Biochemist: The target is a Pseudovibrio type VI secretion lipoprotein of the VC_A0113 family, with this sequence: MPVMITTTVIADKELNQNAEGMSTPVQVKIFYLTSDAEFKTHDFFTLFEKGDQVLGKNLLDMKEVFIAPGKIMKVAVKVDPSVAFVAVLGAFRKVDTGTWSSVIMVPNNKPSSLIAYLSKLEITLQPDKTVKEGWFY

The starting minibinder is: MTREGARFEYRAANDLFDARDPREARRRLREIPRTEAFREAMRAYRAAGARREAYRFFDNLREALGLFFGEPFSRDDFSPEYRALE

The two are predicted to dock like this:
């Protein structure tokens, strides 16, 4: 009944650079949602601090990690099969000038493998089917 | 209230990761409880019933500082922060 969603969080070496040009870690939040509508309507700070309140019953689980420049980590979660979207946000130093969030639709009742890629001030989600064999299935 | 917590968390983490080395990060960590931003954030967490979330933030931050600087940060390094949430 529960399905596994695995998100590989990958950070480039150039990440969240400070005023001196040094790359620094980013706090990443991963939201497991039945709908993406509420996520898309709120600003960064509302989702970052009060995501559970504003997303309400559409938020079925949430995970949070820090990812350091050049590092990779995996976040595996068993979720209710009604989860239809995964969203991420990154707490970048400058949220007004980059892409601080991303949302992807996932199939119901089937496992999903995703990549959350971070570089500079941006975070993106994509399917973890980087080999042609994986893409066709 | 939640905004105050979010602003504090965002700024505090970035300030600590900006430290030249772990000794400077610890010095900055000791000064955080003396700031108005910290007091406002702690009041907001208490008012919202969000103390567990604040504990989790400090635990995650402590672990990330250790990984980033290459040496562990202890719960004792965060003692004033944890005590403020009790």
């Amino acid at each position: 009944m529960p399905v596994m969603i695995t998100t590989t969080v990958i950070a480039d070496k150039e990440l969240n650079q400070n005023a001196e040009g040094m790359s620094t870690p980013v706090q990443v939040k991963i939201f497991y949602l039945t709908s993406d509508a509420e996520f898309k309507t709120h600003d960064f700070f509302t989702l970052f601090e009060k995501g559970d309140q504003v997303l309400g019953k559409n938020l079925l689980d949430m995970k949070e990690v820090f990812i350091a420049p050049g590092k990779i980590m995996k976040v595996a979660v068993k979720v209710d099969p009604s989860v239809a979207f995964v969203a991420v946000l990154g707490a970048f130093r400058k949220v007004d000038t980059g892409t601080w969030s991303s949302v992807i639709m996932v199939p119901n009742n089937k496992p999903s493998s995703l990549i959350a890629y971070l570089s500079k001030l941006e975070i993106t989600l994509q399917p973890d089917k980087t080999v042609k064999e994986g893409w066709f299935y | 209230m939640t905004r105050e917590g979010a602003r504090f968390e965002y700024r505090a983490a970035n300030d600590l990761f900006d430290a030249r080395d772990p000794r400077e990060a610890r010095r900055r960590l000791r000064e955080i409880p003396r700031t108005e931003a910290f007091r406002e954030a702690m009041r907001a967490y208490r008012a919202a019933g969000a103390r567990r979330e604040a504990y989790r933030f400090f635990d995650n931050l402590r672990e990330a500082l250790g990984l980033f600087f290459g040496e562990p940060f202890s719960r004792d390094d965060f003692s004033p922060e944890y005590r403020a949430l009790e």

Every structure and effect on binding here is computed rather than measured.

The first design carries D18T in helix 1, where the binder's Asp18 hydrogen-bonds to target Asn18 and forms a salt bridge with target Arg93. What happens?

Structural biologist: It is predicted to impair binding severely, and no reliable bound arrangement emerges. Threonine can hydrogen-bond but has no charge, so losing the pairing with Arg93 is a likely cause. The starting sequence remains the working design.

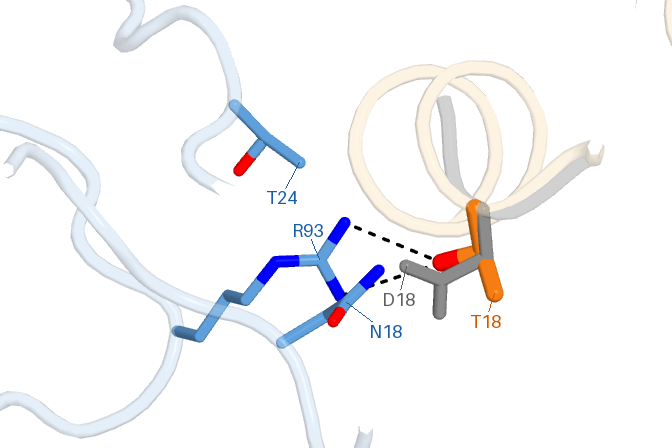
D18T, with the old side chain gray, the new one orange, and target Asn18, Thr24 and Arg93 blue. Each close-up shows one of several predicted models, with close polar atoms joined by dashes; the description keeps to bonds found in a majority of the models.

Biochemist: What about F17L with Y45H? Binder Phe17 rests against target Thr24, Pro25 and Phe66, while Tyr45, in binder helix 3, has no consistent target contact.

Structural biologist: The pair is predicted to impair binding greatly, leaving the binder's placement uncertain. Leucine may be a poor substitute for a flat ring against proline and phenylalanine, but Y45H could also disturb the fold. Neither is kept.

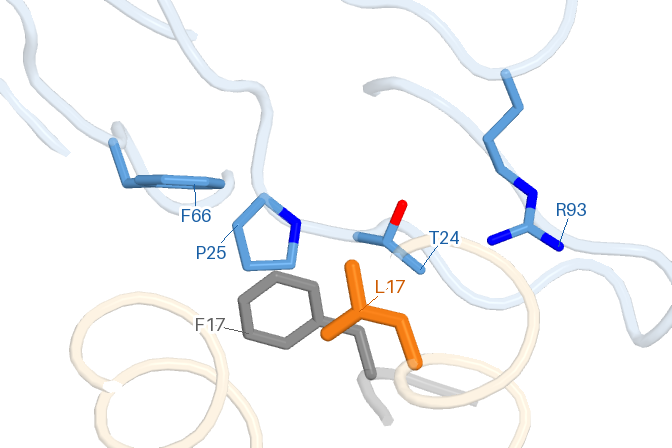
F17L beside target Thr24, Pro25, Phe66 and Arg93.

Biochemist: Next are A6R and Y10R in helix 1. Ala6 touches target Phe45, Phe48 and Glu49. Tyr10 lies against target Phe44, Phe45 and Ala91 through Arg93, hydrogen-bonding to the backbone from Phe92 through Lys94.

Structural biologist: Together they are predicted to improve binding, and both enter the working design. Arg6 touches Phe48 and Glu49 and forms a salt bridge with target Glu64, although it also nears the target's positive Lys29. Arg10 meets Phe48 and keeps the hydrogen bond to Phe92, and binder Phe68 gains contact with target Pro69. The new charge pair may outweigh the lost tyrosine contacts, but neither mutation can be credited alone.

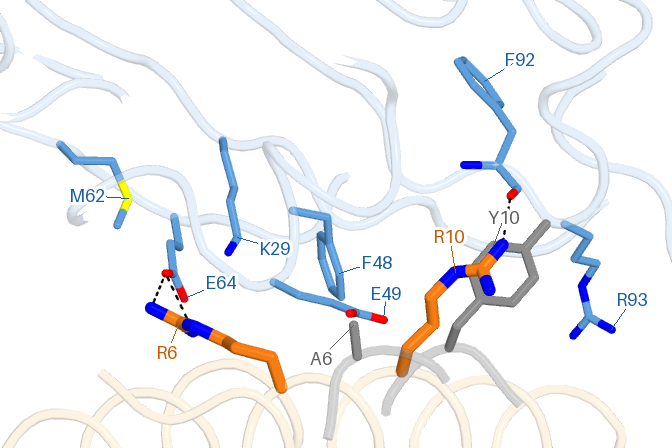
A6R and Y10R among target Lys29, Phe48, Glu49, Glu64 and Phe92.

Biochemist: Glu9, on the same binder helix, now sits near the like charge of target Glu64. How does E9V fare?

Structural biologist: It is predicted to impair binding sharply, with no dependable model of the complex, so Glu9 stays. The contacts don't explain this, since removing a repulsion ought to help. Valine's low preference for helices is one possibility.

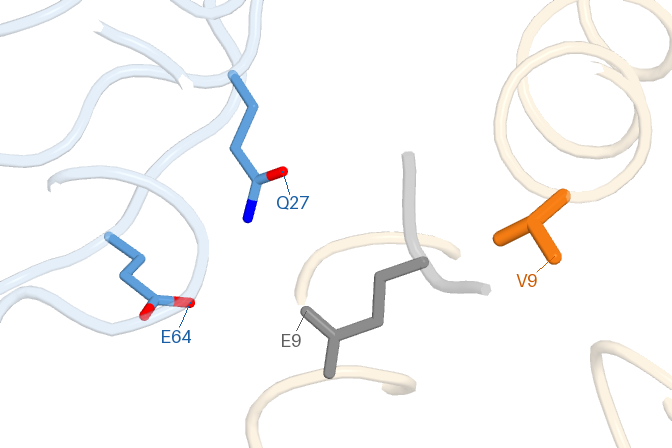
E9V, laid onto the earlier design's pose, near target Gln27 and Glu64.

Biochemist: And F68H? Binder Phe68, in helix 4, covers target Thr24, Pro25 and Pro69.

Structural biologist: Predicted binding is essentially unchanged. His68 retains Thr24 and Pro25 but loses Pro69, suggesting that a smaller, more polar ring can serve on this patch. The working design keeps phenylalanine.

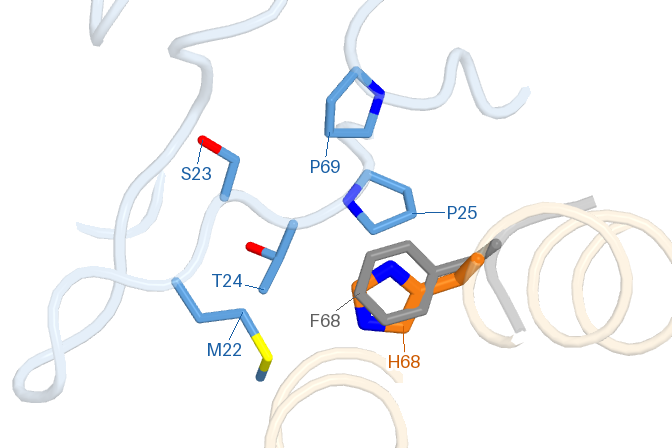
F68H with target Thr24, Pro25 and Pro69.

Biochemist: Arg3, near the start of the binder's first helix, touches target Glu49. What does R3A do?

Structural biologist: This mutation is predicted to improve binding and is carried forward. Ala3 still touches Glu49, so the contacts offer no clear reason. Perhaps alanine steadies the helix, or avoids the cost of confining a long, flexible side chain.

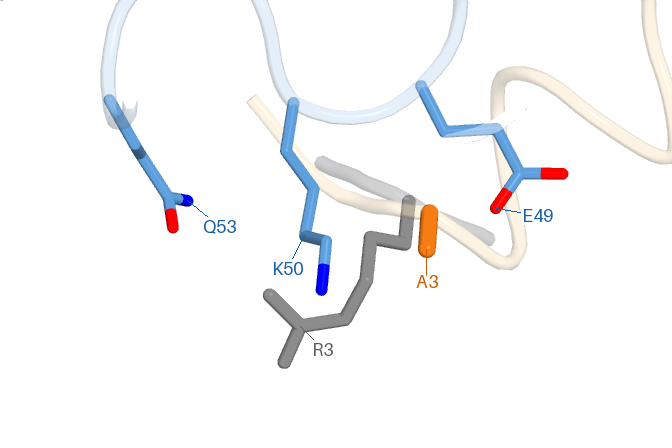
R3A near target Glu49, Lys50 and Gln53.

Biochemist: In helix 4, binder Asn60 hydrogen-bonds to the backbone of target Glu64 and touches target Phe66. What comes of N60L?

Structural biologist: Binding is predicted to stay about level. Leu60 gives up the hydrogen bond but lies against both Glu64 and Phe66, so nonpolar packing may compensate. Asn60 is retained.

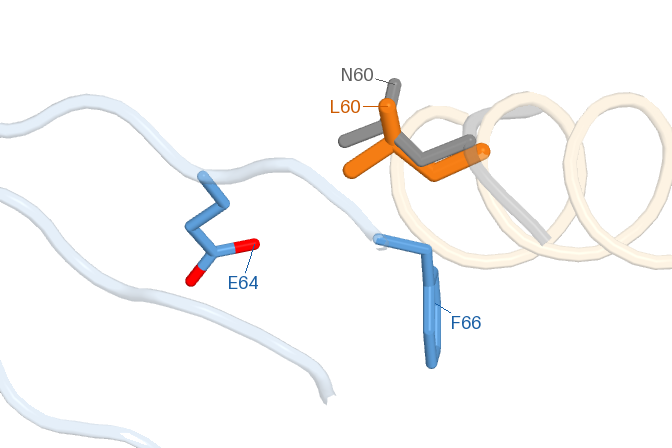
N60L beside target Glu64 and Phe66.

Biochemist: Now take R10Q, F17Y and F57Y together. In the working design, Arg10 touches target Phe44 and Phe48 and bonds to the Phe92 backbone. Binder Phe17 meets target Thr24, Pro25 and Phe66, and Phe57 of helix 4 also meets Phe66.

Structural biologist: The combination is predicted to impair binding heavily and is dropped. No trustworthy placement is available to inspect. Glutamine may lack arginine's reach, and the tyrosine hydroxyls may be costly to bury, but these effects can't be separated.

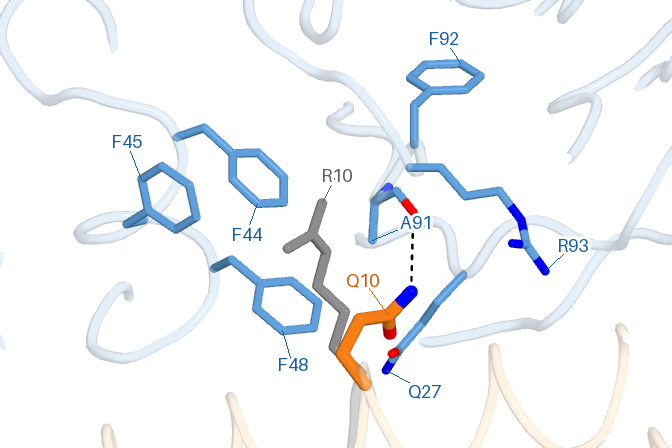
R10Q among target Phe44, Phe45, Phe48 and Phe92.

Biochemist: How about F17N with L61M? Binder Phe17 spans target Thr24, Pro25 and Phe66, and Leu61 leans on Phe66 from helix 4.

Structural biologist: They are predicted to impair binding markedly, without a convincing bound structure, and neither is adopted. Small, polar asparagine probably cannot replace the ring's nonpolar surface, though methionine may contribute to the loss.

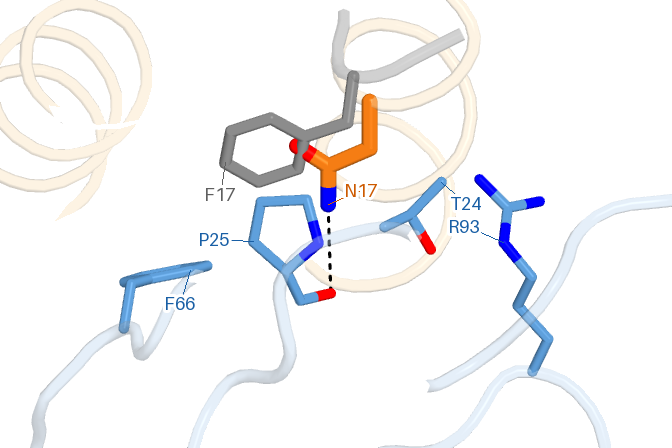
F17N facing target Thr24, Pro25, Phe66 and Arg93.

Biochemist: Suppose the same F17N comes with A13V instead. Ala13, a helical turn from Phe17 in the binder, also touches target Phe66.

Structural biologist: This design is also predicted to impair binding greatly and is set aside. Val13 still touches Phe66, but Asn17 loses it, instead touching target Thr24 and making backbone-mediated hydrogen bonds with target Asn18 and Pro25. Hydrogen bonds from binder Asn14 to target Arg93 and from binder Asp18 to target Asn18 disappear. Suspicion falls on F17N, shared by both designs, although it never appears alone.

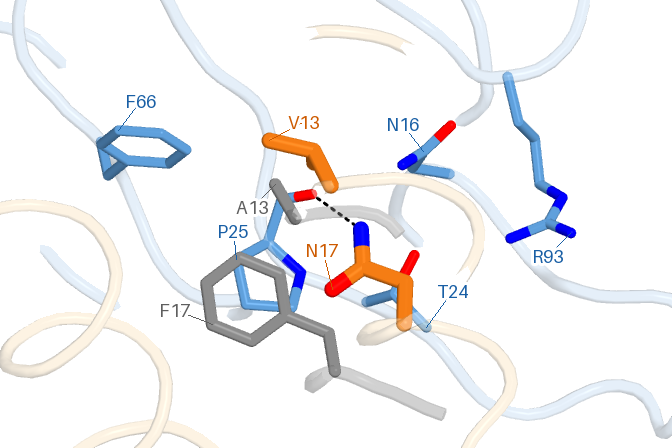
F17N and A13V with target Thr24, Pro25, Phe66 and Arg93.

Biochemist: What of R6G, R10Y and D18I? Binder Arg6 pairs with target Glu64, Arg10 reaches target Phe44, Phe48 and Phe92, and Asp18 engages target Asn18 and Arg93.

Structural biologist: These are predicted to impair binding drastically, and the binder finds no clear position. The salt bridges at positions 6 and 18 become impossible, and glycine may loosen helix 1. Tyrosine fits position 10 in the starting design, so it seems the least likely culprit. The working design stands.

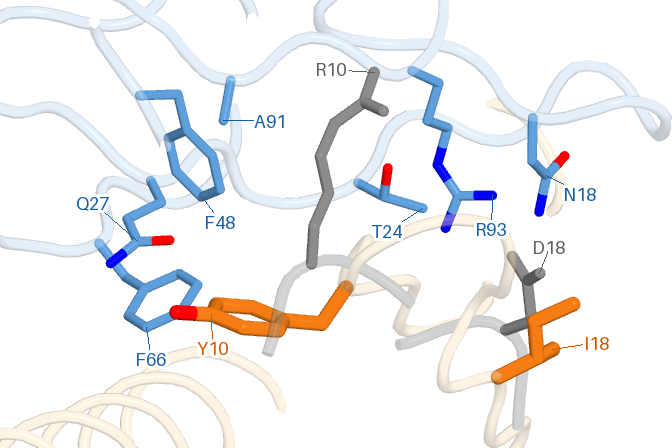
R10Y and D18I, laid onto the earlier design's pose, with target Asn18, Phe48 and Arg93.

Biochemist: Another design combines N14Q, L61V and F68Q. Binder Asn14, in helix 1, touches target Arg93 and makes a backbone hydrogen bond with it. Leu61 contacts target Phe66, and Phe68 covers target Thr24, Pro25 and Pro69.

Structural biologist: That set is predicted to impair binding and is not kept. Gln14 and Val61 hold the same partners. Gln68 keeps Pro25 and hydrogen-bonds to the backbone of target Ser23, but loses Thr24 and Pro69. Binder Arg20 gains a salt bridge with target Glu20. The added polar contacts may not repay thinner packing, though no single mutation can be blamed.

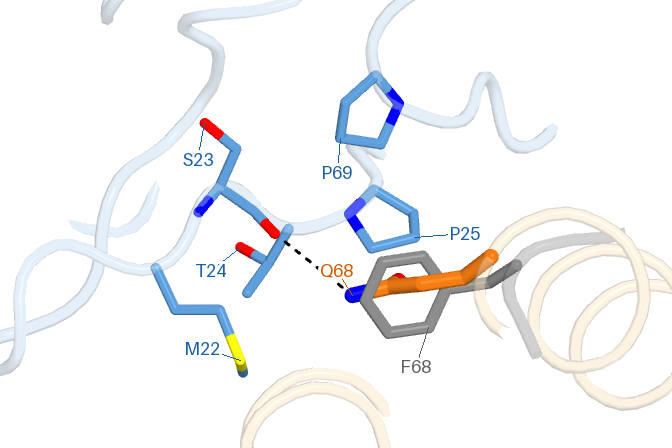
F68Q alongside target Ser23, Thr24, Pro25 and Pro69.

Biochemist: What about R10A alone? Binder Arg10 lies against target Phe44 and Phe48 and hydrogen-bonds to the backbone of target Phe92.

Structural biologist: Alanine there is predicted to impair binding severely, so Arg10 stays. Ala10 keeps only Phe48, and binder Asn60 loses its contact with target Phe66. The site seems to need a long side chain that reaches both the aromatic rings and the backbone, as arginine and the original tyrosine do.

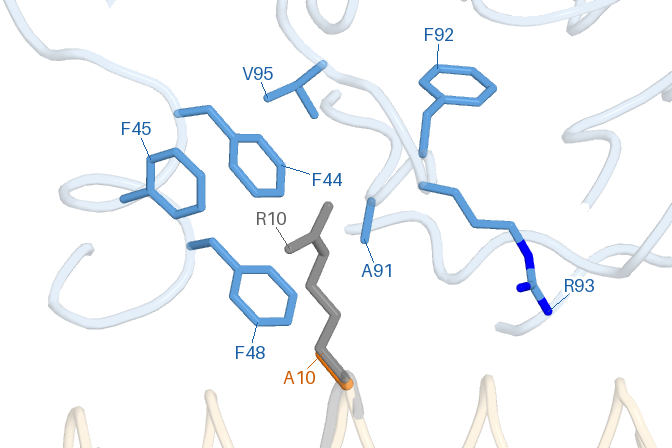
R10A with target Phe44, Phe48, Phe92 and Arg93.

Biochemist: In helix 4, how do N60I, L61K and F68V fare? Asn60 bonds to the target's Glu64 backbone, both it and Leu61 touch target Phe66, and Phe68 meets target Thr24, Pro25 and Pro69.

Structural biologist: They are predicted to impair binding greatly, giving no credible complex, and are discarded. Lysine would put a charge into a nonpolar contact, valine offers less surface than a ring, and both isoleucine and valine can strain a helix. Any of these could matter.

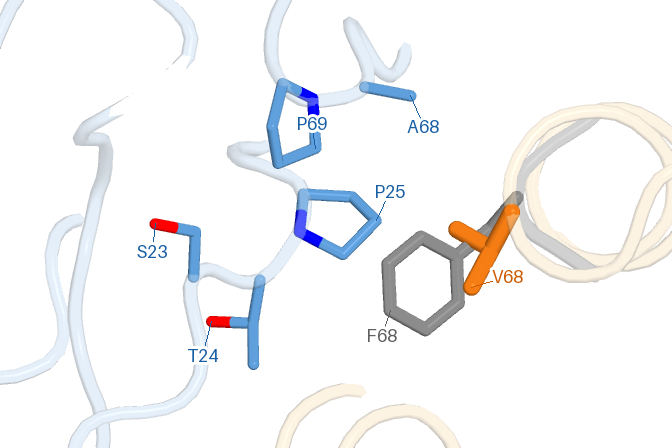
F68V near target Thr24, Pro25, Ala68 and Pro69.

Biochemist: And G5A, A54G and E81Y? They sit in binder helices 1, 4 and 5, respectively, and none of the old residues consistently touches the target.

Structural biologist: As a group they are predicted to improve binding, and all join the working design. The new residues make no lasting target contact either, and binder Asn60 no longer touches target Phe66, so the contacts don't account for the gain. A subtle adjustment of the binder's fold is conceivable.

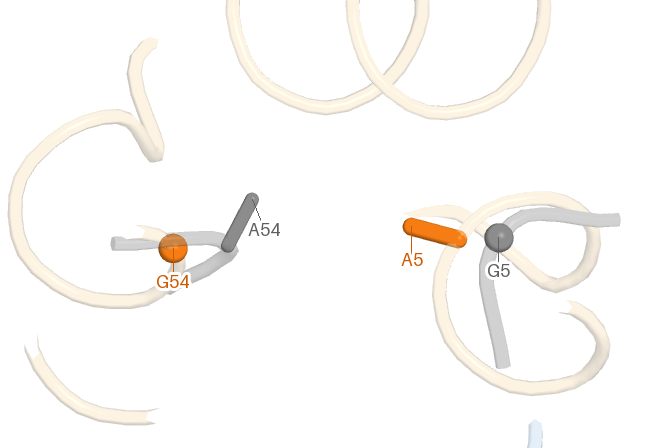
G5A and A54G, with no target residue close enough to be drawn.

Biochemist: What happens with R6E and F68V? Binder Arg6 touches target Phe48 and Glu49 and pairs with Glu64, close to Lys29. Binder Phe68 rests on target Thr24, Pro25 and Pro69.

Structural biologist: The two are predicted to impair binding sharply, and neither is kept. Glu6 still touches Phe48 and Glu49, but now pairs with Lys29 and faces the like charge of Glu64. Val68 retains only Pro25. Elsewhere, binder Ala3 picks up target Glu49 and Lys50, and binder Leu67 meets target Ala68. The reversed charge, the lost ring or both may be responsible.

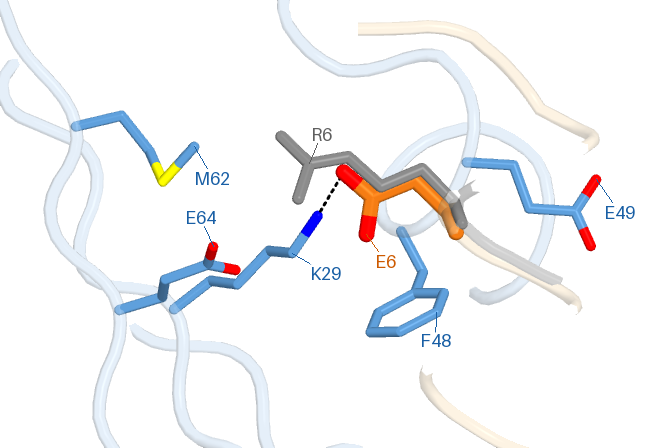
R6E among target Lys29, Phe48, Glu49 and Glu64.

Biochemist: Which design comes out best overall?

Structural biologist: The one carrying R3A, G5A, A6R, Y10R, A54G and E81Y, which together are predicted to improve binding greatly over the start, with a confidently modelled interface. Its sequence is: MTAEARRFERRAANDLFDARDPREARRRLREIPRTEAFREAMRAYRAAGARREGYRFFDNLREALGLFFGEPFSRDDFSPYYRALE

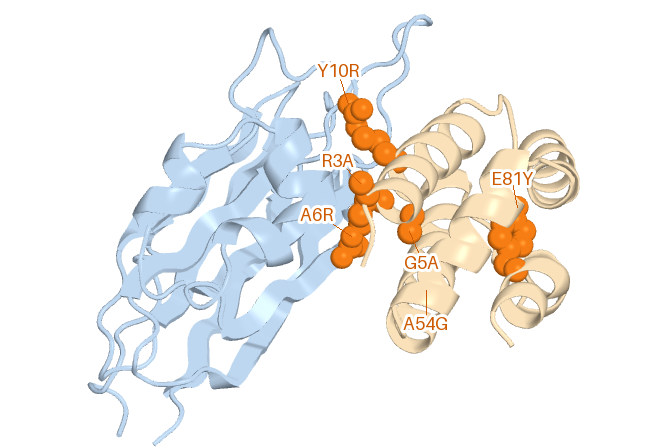
The whole final complex, with the target pale blue, the binder pale orange and side chains that differ from the start as orange spheres.

Biochemist: So what does this target want from a binder?

Structural biologist: The predictions favor an interface carried by binder helices 1 and 4. On helix 1, they favor arginine at 6 to pair with target Glu64, a long hydrogen-bond donor such as arginine at 10 to reach target Phe44, Phe48 and the Phe92 backbone, and aspartate at 18 for target Asn18 and Arg93. Single mutations support positions 10 and 18, while the case for 6 rests on combinations.

They also favor nonpolar cover for target Phe66, supplied by binder Ala13, Phe17, Phe57, Leu61 and Ala64, and rings at 17 and 68 against target Thr24 and Pro25. Position 68 accepts histidine, and position 60 takes asparagine or leucine. Every design replacing Phe17 fares far worse, though each carries other mutations too.

The predictions argue against shortening Arg10, removing Asp18's charge, trading those rings for small or polar nonaromatic side chains, or replacing binder Glu9 with valine, even though it sits near a like charge.